Side-chain substitutions in a minibinder against UPF0102 protein E6J00_00110

The target is UPF0102 protein E6J00_00110 from the Terrabacteria group, or possibly one domain of it. Its site consists mainly of a helix near the N-terminus and a neighboring strand near the C-terminus.

Target sequence: MTSSLGTSGEALAADHLRGLGYRILAADLRTPLGQLDLVAQDGETLVFVEVKARAGVGFGLPQEAVGYQKMRKLRQLAAYYLQRHPHRGPVRFDVVGLVVRDGRVNRLDHVKNAIES

Starting minibinder, 67 residues: QRRVTRVEFTPEALERLEEISRLYRRLRRSPDKAAARRELRRAIEAAAGDLSPHQVEGARSYIDEIR

Predicted structure:
């Protein structure tokens, strides 16, 4: 269930990542090139996380809905971030899918390394 | 390599996490950071029975974000 205050899919995704020990570096980060949903640190790895919500019919994994143009855009956003926040280490792109059934979030699917960097 | 983790939410867990998130957003603006951290810690402890250990750990990280 989504809250009346808009506990966003981003908040649930961030909670999940924090529970795995990631440190959230940015949420809903606006850039001249677009928005990054979440940026997180998983140990030495800098992770750019796309958060998607979908209806509960559950076809495919959430990363399968990320098309080529969106992947290009995410890489451009990541490059923009890195120019302003240098990072020496691996970079990864994850997708967090939120499955909504009967008007509420029922499940979270976290796909690590869902998009080629 | 690609790895998939699935987390199911009970309605109770969602409600508790929403409440904690809302409380955090209010408390992060508080001038009394020590009191804010104590209040948030108490709220998380009160909610813990409705949350998995993973969810409790995620919620506890909010305390560290209140300096």
């Amino acid at each position: 269930m989504t809250s009346s205050l808009g506990t966003s899919g981003e908040a649930l995704a961030a909670d999940h990542l924090r529970g795995l020990g990631y440190r959230i570096l940015a949420a809903d980060l606006r850039t001249p090139l677009g928005q990054l949903d979440l940026v997180a640190q998983d140990g030495e790895t800098l992770v750019f996380v796309e958060v998607k919500a979908r209806a509960g019919v559950g076809f495919g994994l959430p990363q399968e809905a990320v098309g080529y143009q969106k992947m290009r855009k995410l890489r451009q956003l990541a490059a923009y971030y890195l120019q302003r926040h240098p990072h020496r280490g691996p970079v990864r792109f994850d997708v967090v899918g939120l499955v909504v059934r009967d008007g509420r979030v029922n499940r979270l699917d976290h796909v690590k390394n869902a998009i080629e960097s | 390599q690609r790895r998939v983790t699935r987390v199911e939410f009970t309605p109770e867990a969602l409600e508790r996490l929403e409440e904690i998130s809302r409380l955090y957003r209010r408390l992060r603006r508080s001038p009394d950071k020590a009191a804010a951290r104590r209040e948030l810690r108490r709220a998380i402890e009160a909610a813990a029975g409705d949350l998995s250990p993973h969810q409790v750990e995620g919620a506890r990280s909010y305390i560290d974000e209140i300096r």

The binder's strand pairs with the target's from N106 to K112, while its first and third helices lie against the target helix that runs through T7 to L20. All structures and binding effects here are computed, and only experiments could confirm them. Each trial modifies the parent, meaning the best design so far, and is compared with it.

1. What does Q1->L do at the binder's N-terminus? Prediction: It makes no appreciable difference, and the parent stays. Glutamine and leucine both merely graze target K112 and N113. Binder R2 gains a hydrogen bond to the backbone of target A114, and binder E57 settles against target G19, without evident benefit.

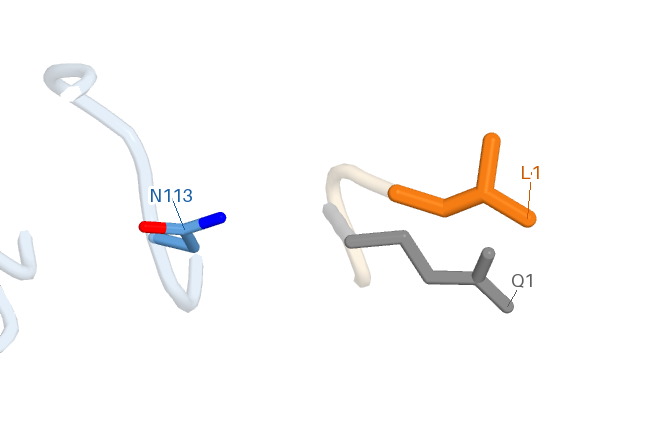
Q1->L beside target N113, with the old side chain gray, the new one orange and the target blue. The close-ups each come from a single predicted structure, whose polar contacts are dashed; the text follows the consensus of the predictions, so the two can differ.

2. How does V7->A fare in the binder's strand? Prediction: It is expected to hurt severely. Valine's backbone hydrogen-bonds to that of target L108, but the variant has no reliable placement. Alanine could make the same bond, so the loss may lie in valine's bulk and its preference for strands.

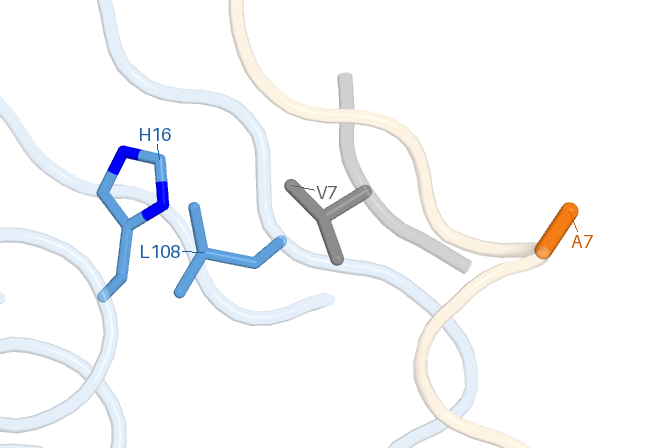
V7->A, laid onto the parent's pose, with target H16 and L108.

3. What follows from reversing a charge with R6->D? Prediction: The variant comes out far behind. Arginine forms a salt bridge with target D109 and rests against target R107 despite their shared charge. With aspartate, no dependable binding mode emerges, plausibly because attraction to D109 becomes repulsion.

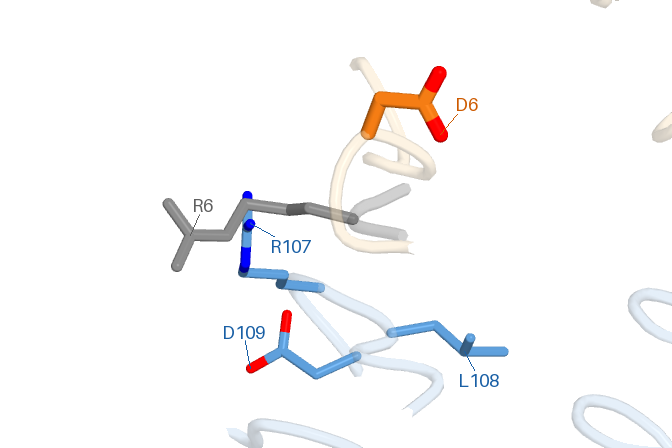
R6->D with target R107, L108 and D109.

4. What happens when F9->M exchanges a ring for a flexible chain? Prediction: It greatly underperforms in silico. Phenylalanine nestles among target L12, V105, N106, R107 and L108, with a backbone hydrogen bond to N106. The methionine variant cannot be placed with confidence, suggesting that shape matters here as well as hydrophobicity.

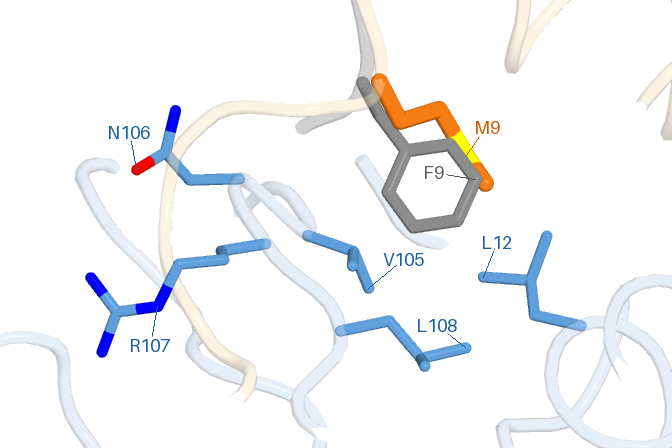
F9->M, laid onto the parent's pose, with target L12 and V105 through L108.

5. What comes of replacing two glutamates with E18->L/E57->R? Prediction: The pair is predicted to stabilize the complex substantially, and the variant becomes the parent. Binder E18 lies against target T7, whereas leucine meets target S8 and L12, and binder L17 now joins it on L12. Binder E57 only brushes target G19, whereas arginine hydrogen-bonds to its backbone. Better nonpolar cover for L12 is a plausible reason, though this trial cannot divide the credit.

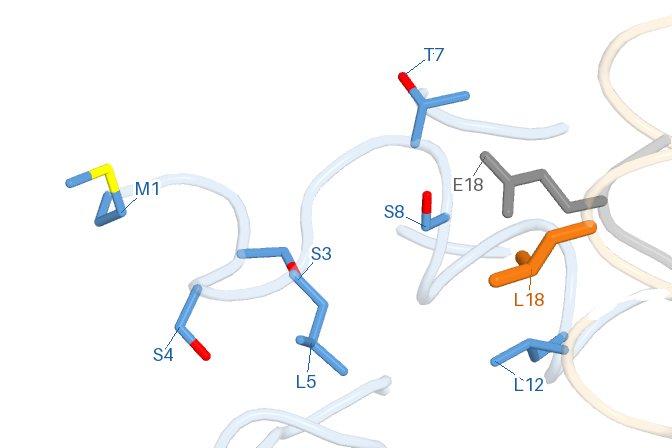
E18->L with nearby target residues, including T7, S8 and L12.

6. How do two lysines, R3->K/G58->K, affect the complex? Prediction: They are expected to hurt badly. In the parent, binder R3 pairs backbones with target K112, and binder G58 skims target D15, R18 and G19. The variant finds no trustworthy pose. A long side chain at 58 may crowd the target helix, but either substitution could contribute.

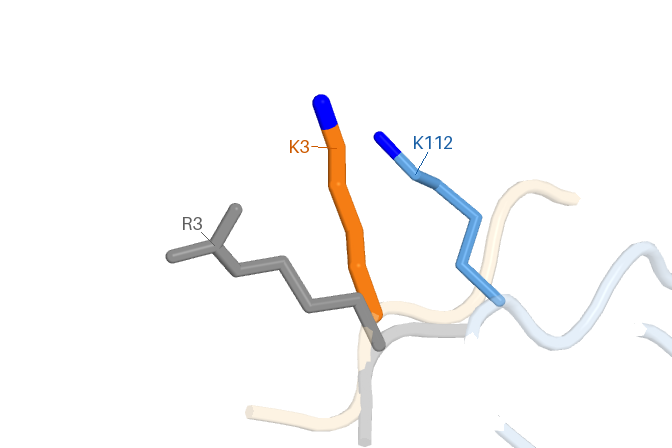
R3->K beside target K112.

7. Where does F9->H/R25->M leave the design? Prediction: It falls far behind, with no convincing placement. Binder R25 has only a glancing contact with target T7 to lose, so suspicion falls on position 9. Histidine's smaller, more polar ring may be a poor match for target L12, V105 and L108.

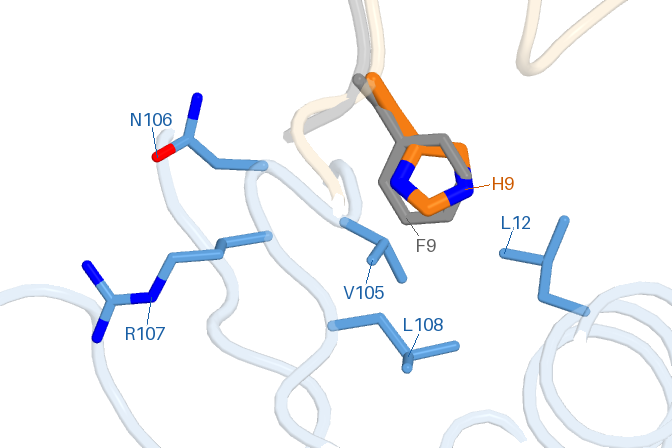
F9->H with target L12 and V105 through L108.

8. What about P11->S/R25->V in the binder's first helix? Prediction: The pair underperforms in silico. Serine hydrogen-bonds to target R104, which proline hardly reaches, while valine gives up arginine's faint contact with target T7. These contacts do not explain the decline, although proline's rigidity may matter.

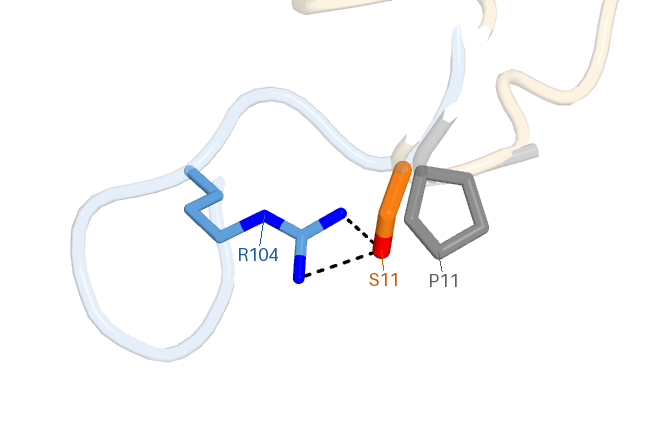
P11->S beside target R104.

9. What if F9->Y/G58->A adds a hydroxyl and a methyl? Prediction: Together they are predicted to destabilize the complex. Tyrosine keeps the contacts with target L12, V105, R107 and L108 and the backbone bond to target N106, though it no longer packs against N106. Alanine presses on target D15, which glycine scarcely meets. This trial alone cannot assign the cost.

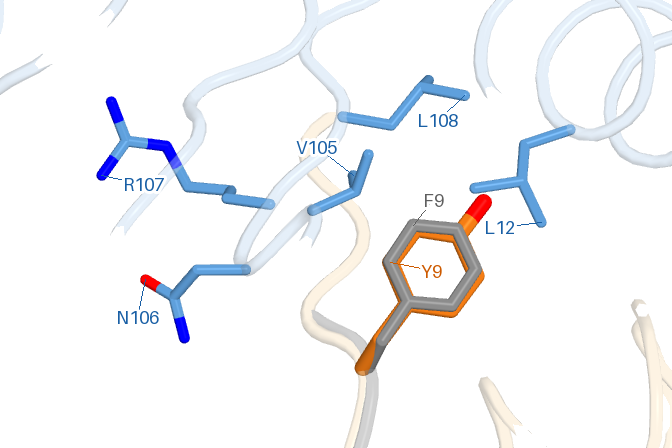
F9->Y with target L12 and V105 through L108.

10. How does E65->W fare in the binder's third helix? Prediction: It comes out behind. Glutamate forms a salt bridge with target R18, while tryptophan instead leans on target I24. The charge pair appears to be worth more than the new nonpolar contact.

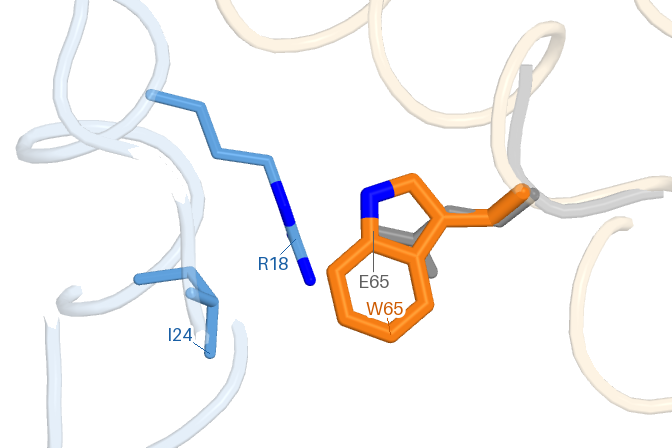
E65->W with target R18 and I24.

11. What does R25->T do by itself? Prediction: It ranks about level with the parent, which stays. Arginine's marginal contact with target T7 disappears, and binder L14 loses its packing against target V105. Position 25 seems to contribute little, which points tentatively to the other substitutions in trials 7 and 8.

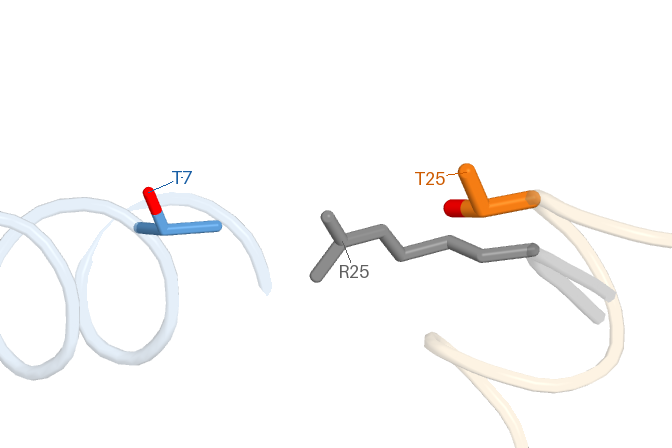
R25->T near target T7.

12. What happens when E8->D shortens an acidic side chain? Prediction: The effect is roughly neutral, and the substitution is not kept. Both acids lie against the positively charged target R107, so either length seems to serve. Binder R6 stops packing against R107 at no apparent cost.

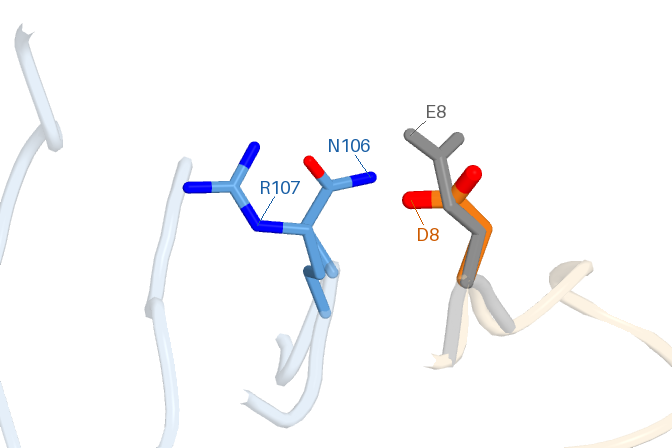
E8->D with target N106 and R107.

13. How does the complex respond to two aspartates, F9->D/E65->D? Prediction: They are predicted to destabilize it greatly, and the binder adopts a different pose. Position 9 leaves its place between target L12 and the target strand, and just grazes target V51 and K52. Position 65 trades its salt bridge with target R18 for contact with target V57. The cost of burying a charge at 9 is a likely cause, though it is not isolated.

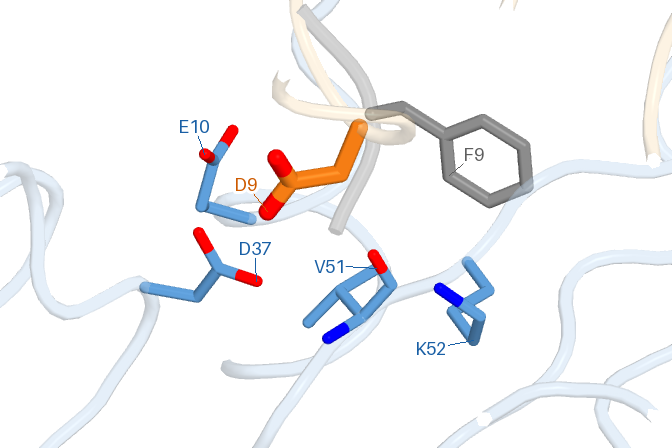
F9->D, with the old binder laid onto the new pose, near target E10, D37, V51 and K52.

14. What results from Q1->V/F9->Y? Prediction: The variant performs much like the parent, which is retained. Valine, like glutamine, only skirts target K112 and N113. Tyrosine again preserves most of phenylalanine's packing and the backbone bond to target N106. A six-membered aromatic ring thus seems to suit position 9, making G58->A the likelier burden in trial 9.

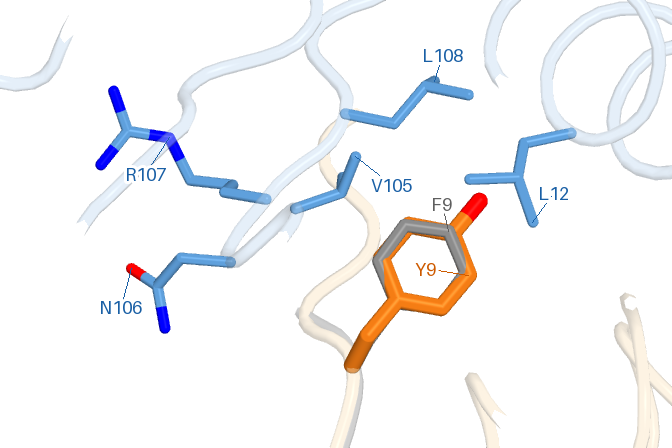
F9->Y among target L12, V105, N106, R107 and L108.

15. What is the effect of R57->V? Prediction: Little changes, and arginine stays. Its hydrogen bond to the backbone of target G19 gives way to valine's packing against the same residue. That bond appears replaceable, hinting that E18->L matters more in trial 5.

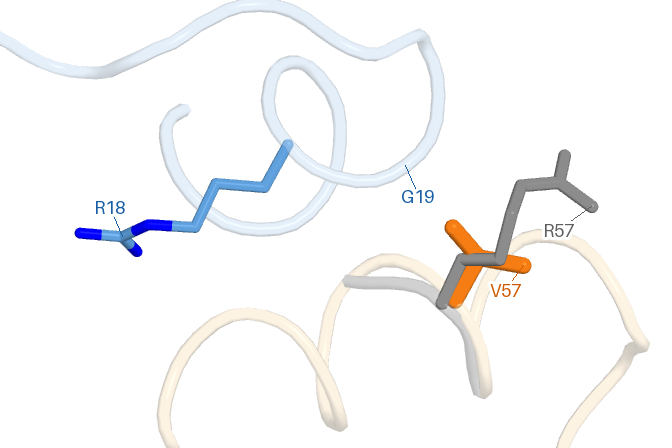
R57->V with target R18 and G19.

16. What does a larger hydrophobic side chain, L14->F, do? Prediction: It outperforms the parent in silico and is carried forward. Both residues contact target L12, R104 and V105, so the ring may simply fill that space more completely. The gain comes even though binder R6 loses its packing against target R107 and binder H54 loses its hydrogen bond to the backbone of target H16.

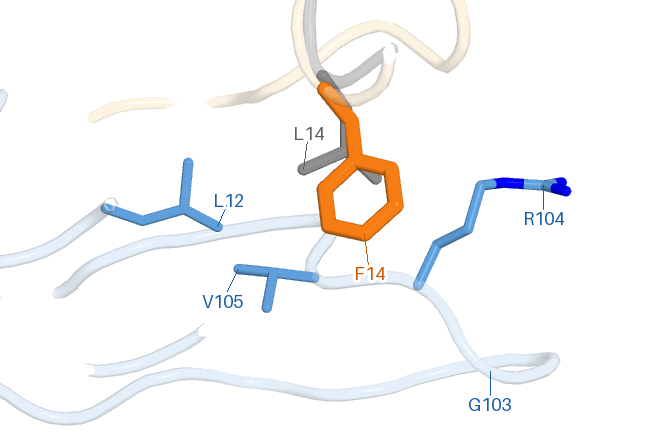
L14->F with target L12, G103, R104 and V105.

17. What does removing a side chain, S61->G, do? Prediction: It is expected to help, and this variant becomes the parent. Serine sits against target R18, while glycine hardly touches it. The contacts offer no clear explanation, though extra room might let R18 fit better against binder Y62 and E65.

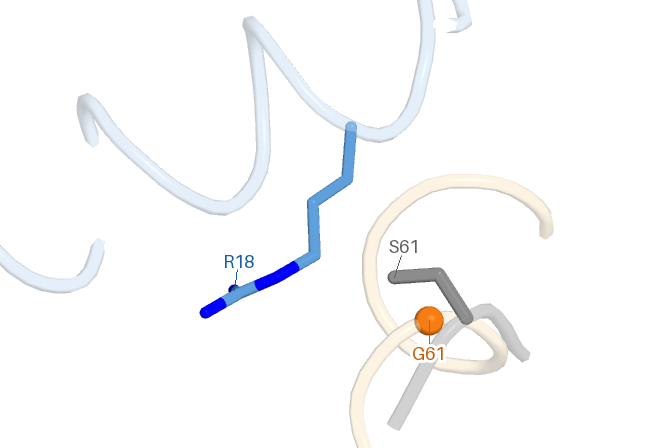
S61->G beside target R18.

18. How does G58->N fare, one helical turn away? Prediction: It comes out far behind. Glycine lightly brushes target D15, R18 and G19, whereas asparagine presses against G19. Binder H54 meanwhile loses its hydrogen bond to target H16 and its packing against H16 and G19. A side chain at 58 probably wedges the helices apart, consistent with the lysine and alanine variants.

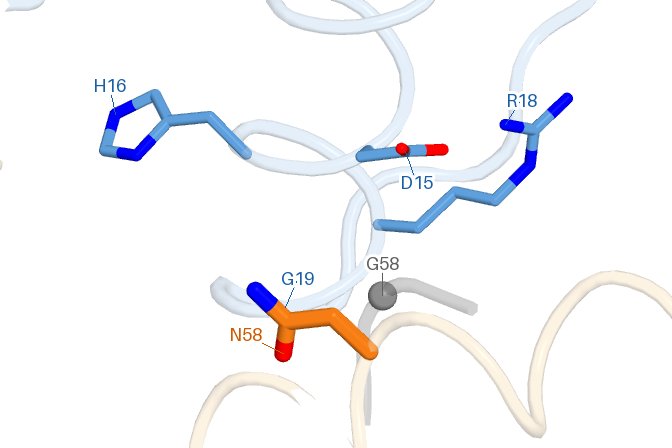
G58->N with target D15, H16, R18 and G19.

19. What does F14->A/L18->E do in the binder's first helix? Prediction: The pair is predicted to destabilize the complex severely. Phenylalanine's packing against target L12, R104 and V105 largely disappears, as does leucine's against target S8 and L12. Binder Y62 also loses its hydrogen bond and packing with target D15. Uncovering the patch around L12 is the probable cause, with each substitution's share unknown.

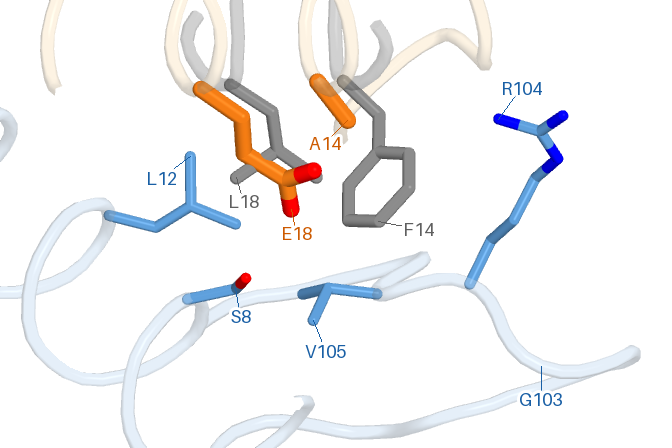
F14->A/L18->E with target S8, L12, G103, R104 and V105.

The best design overall is the variant from trial 17. It carries L14->F/E18->L/E57->R/S61->G and comes out far ahead of the starting design in the prediction, with a confidently modelled interface.

Final sequence: QRRVTRVEFTPEAFERLLEISRLYRRLRRSPDKAAARRELRRAIEAAAGDLSPHQVRGARGYIDEIR

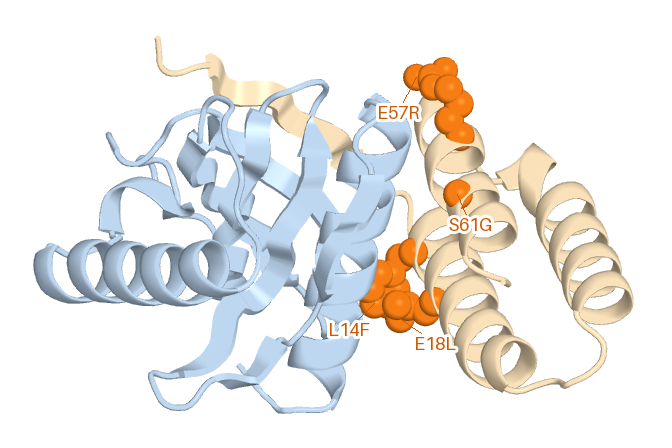
The whole final complex, with the target pale blue, the binder pale orange and the side chains that differ from the start as orange spheres.

What, then, does this target want from a binder? The predictions favor a strand whose positions 3, 5, 7 and 9 pair backbones with target K112, H110, L108 and N106. Along it they prefer valine at 7, arginine at 6 opposite target D109, and phenylalanine or tyrosine at 9. They also favor generous hydrophobic cover for target L12, supplied by binder F14, L17 and L18.

On the binder's third helix, the predictions favor glycine at 58 and 61, flanked by polar contacts: H54 with target H16, Y62 with target D15, and E65 with target R18. Binder positions 1, 8, 25 and 57 show some latitude. The predictions argue against an acid at 6, alanine at 7, a flexible or small polar residue at 9, stripping the hydrophobic side chains from 14 and 18 together, added bulk at 58, and trading the salt bridge at 65 for tryptophan's packing.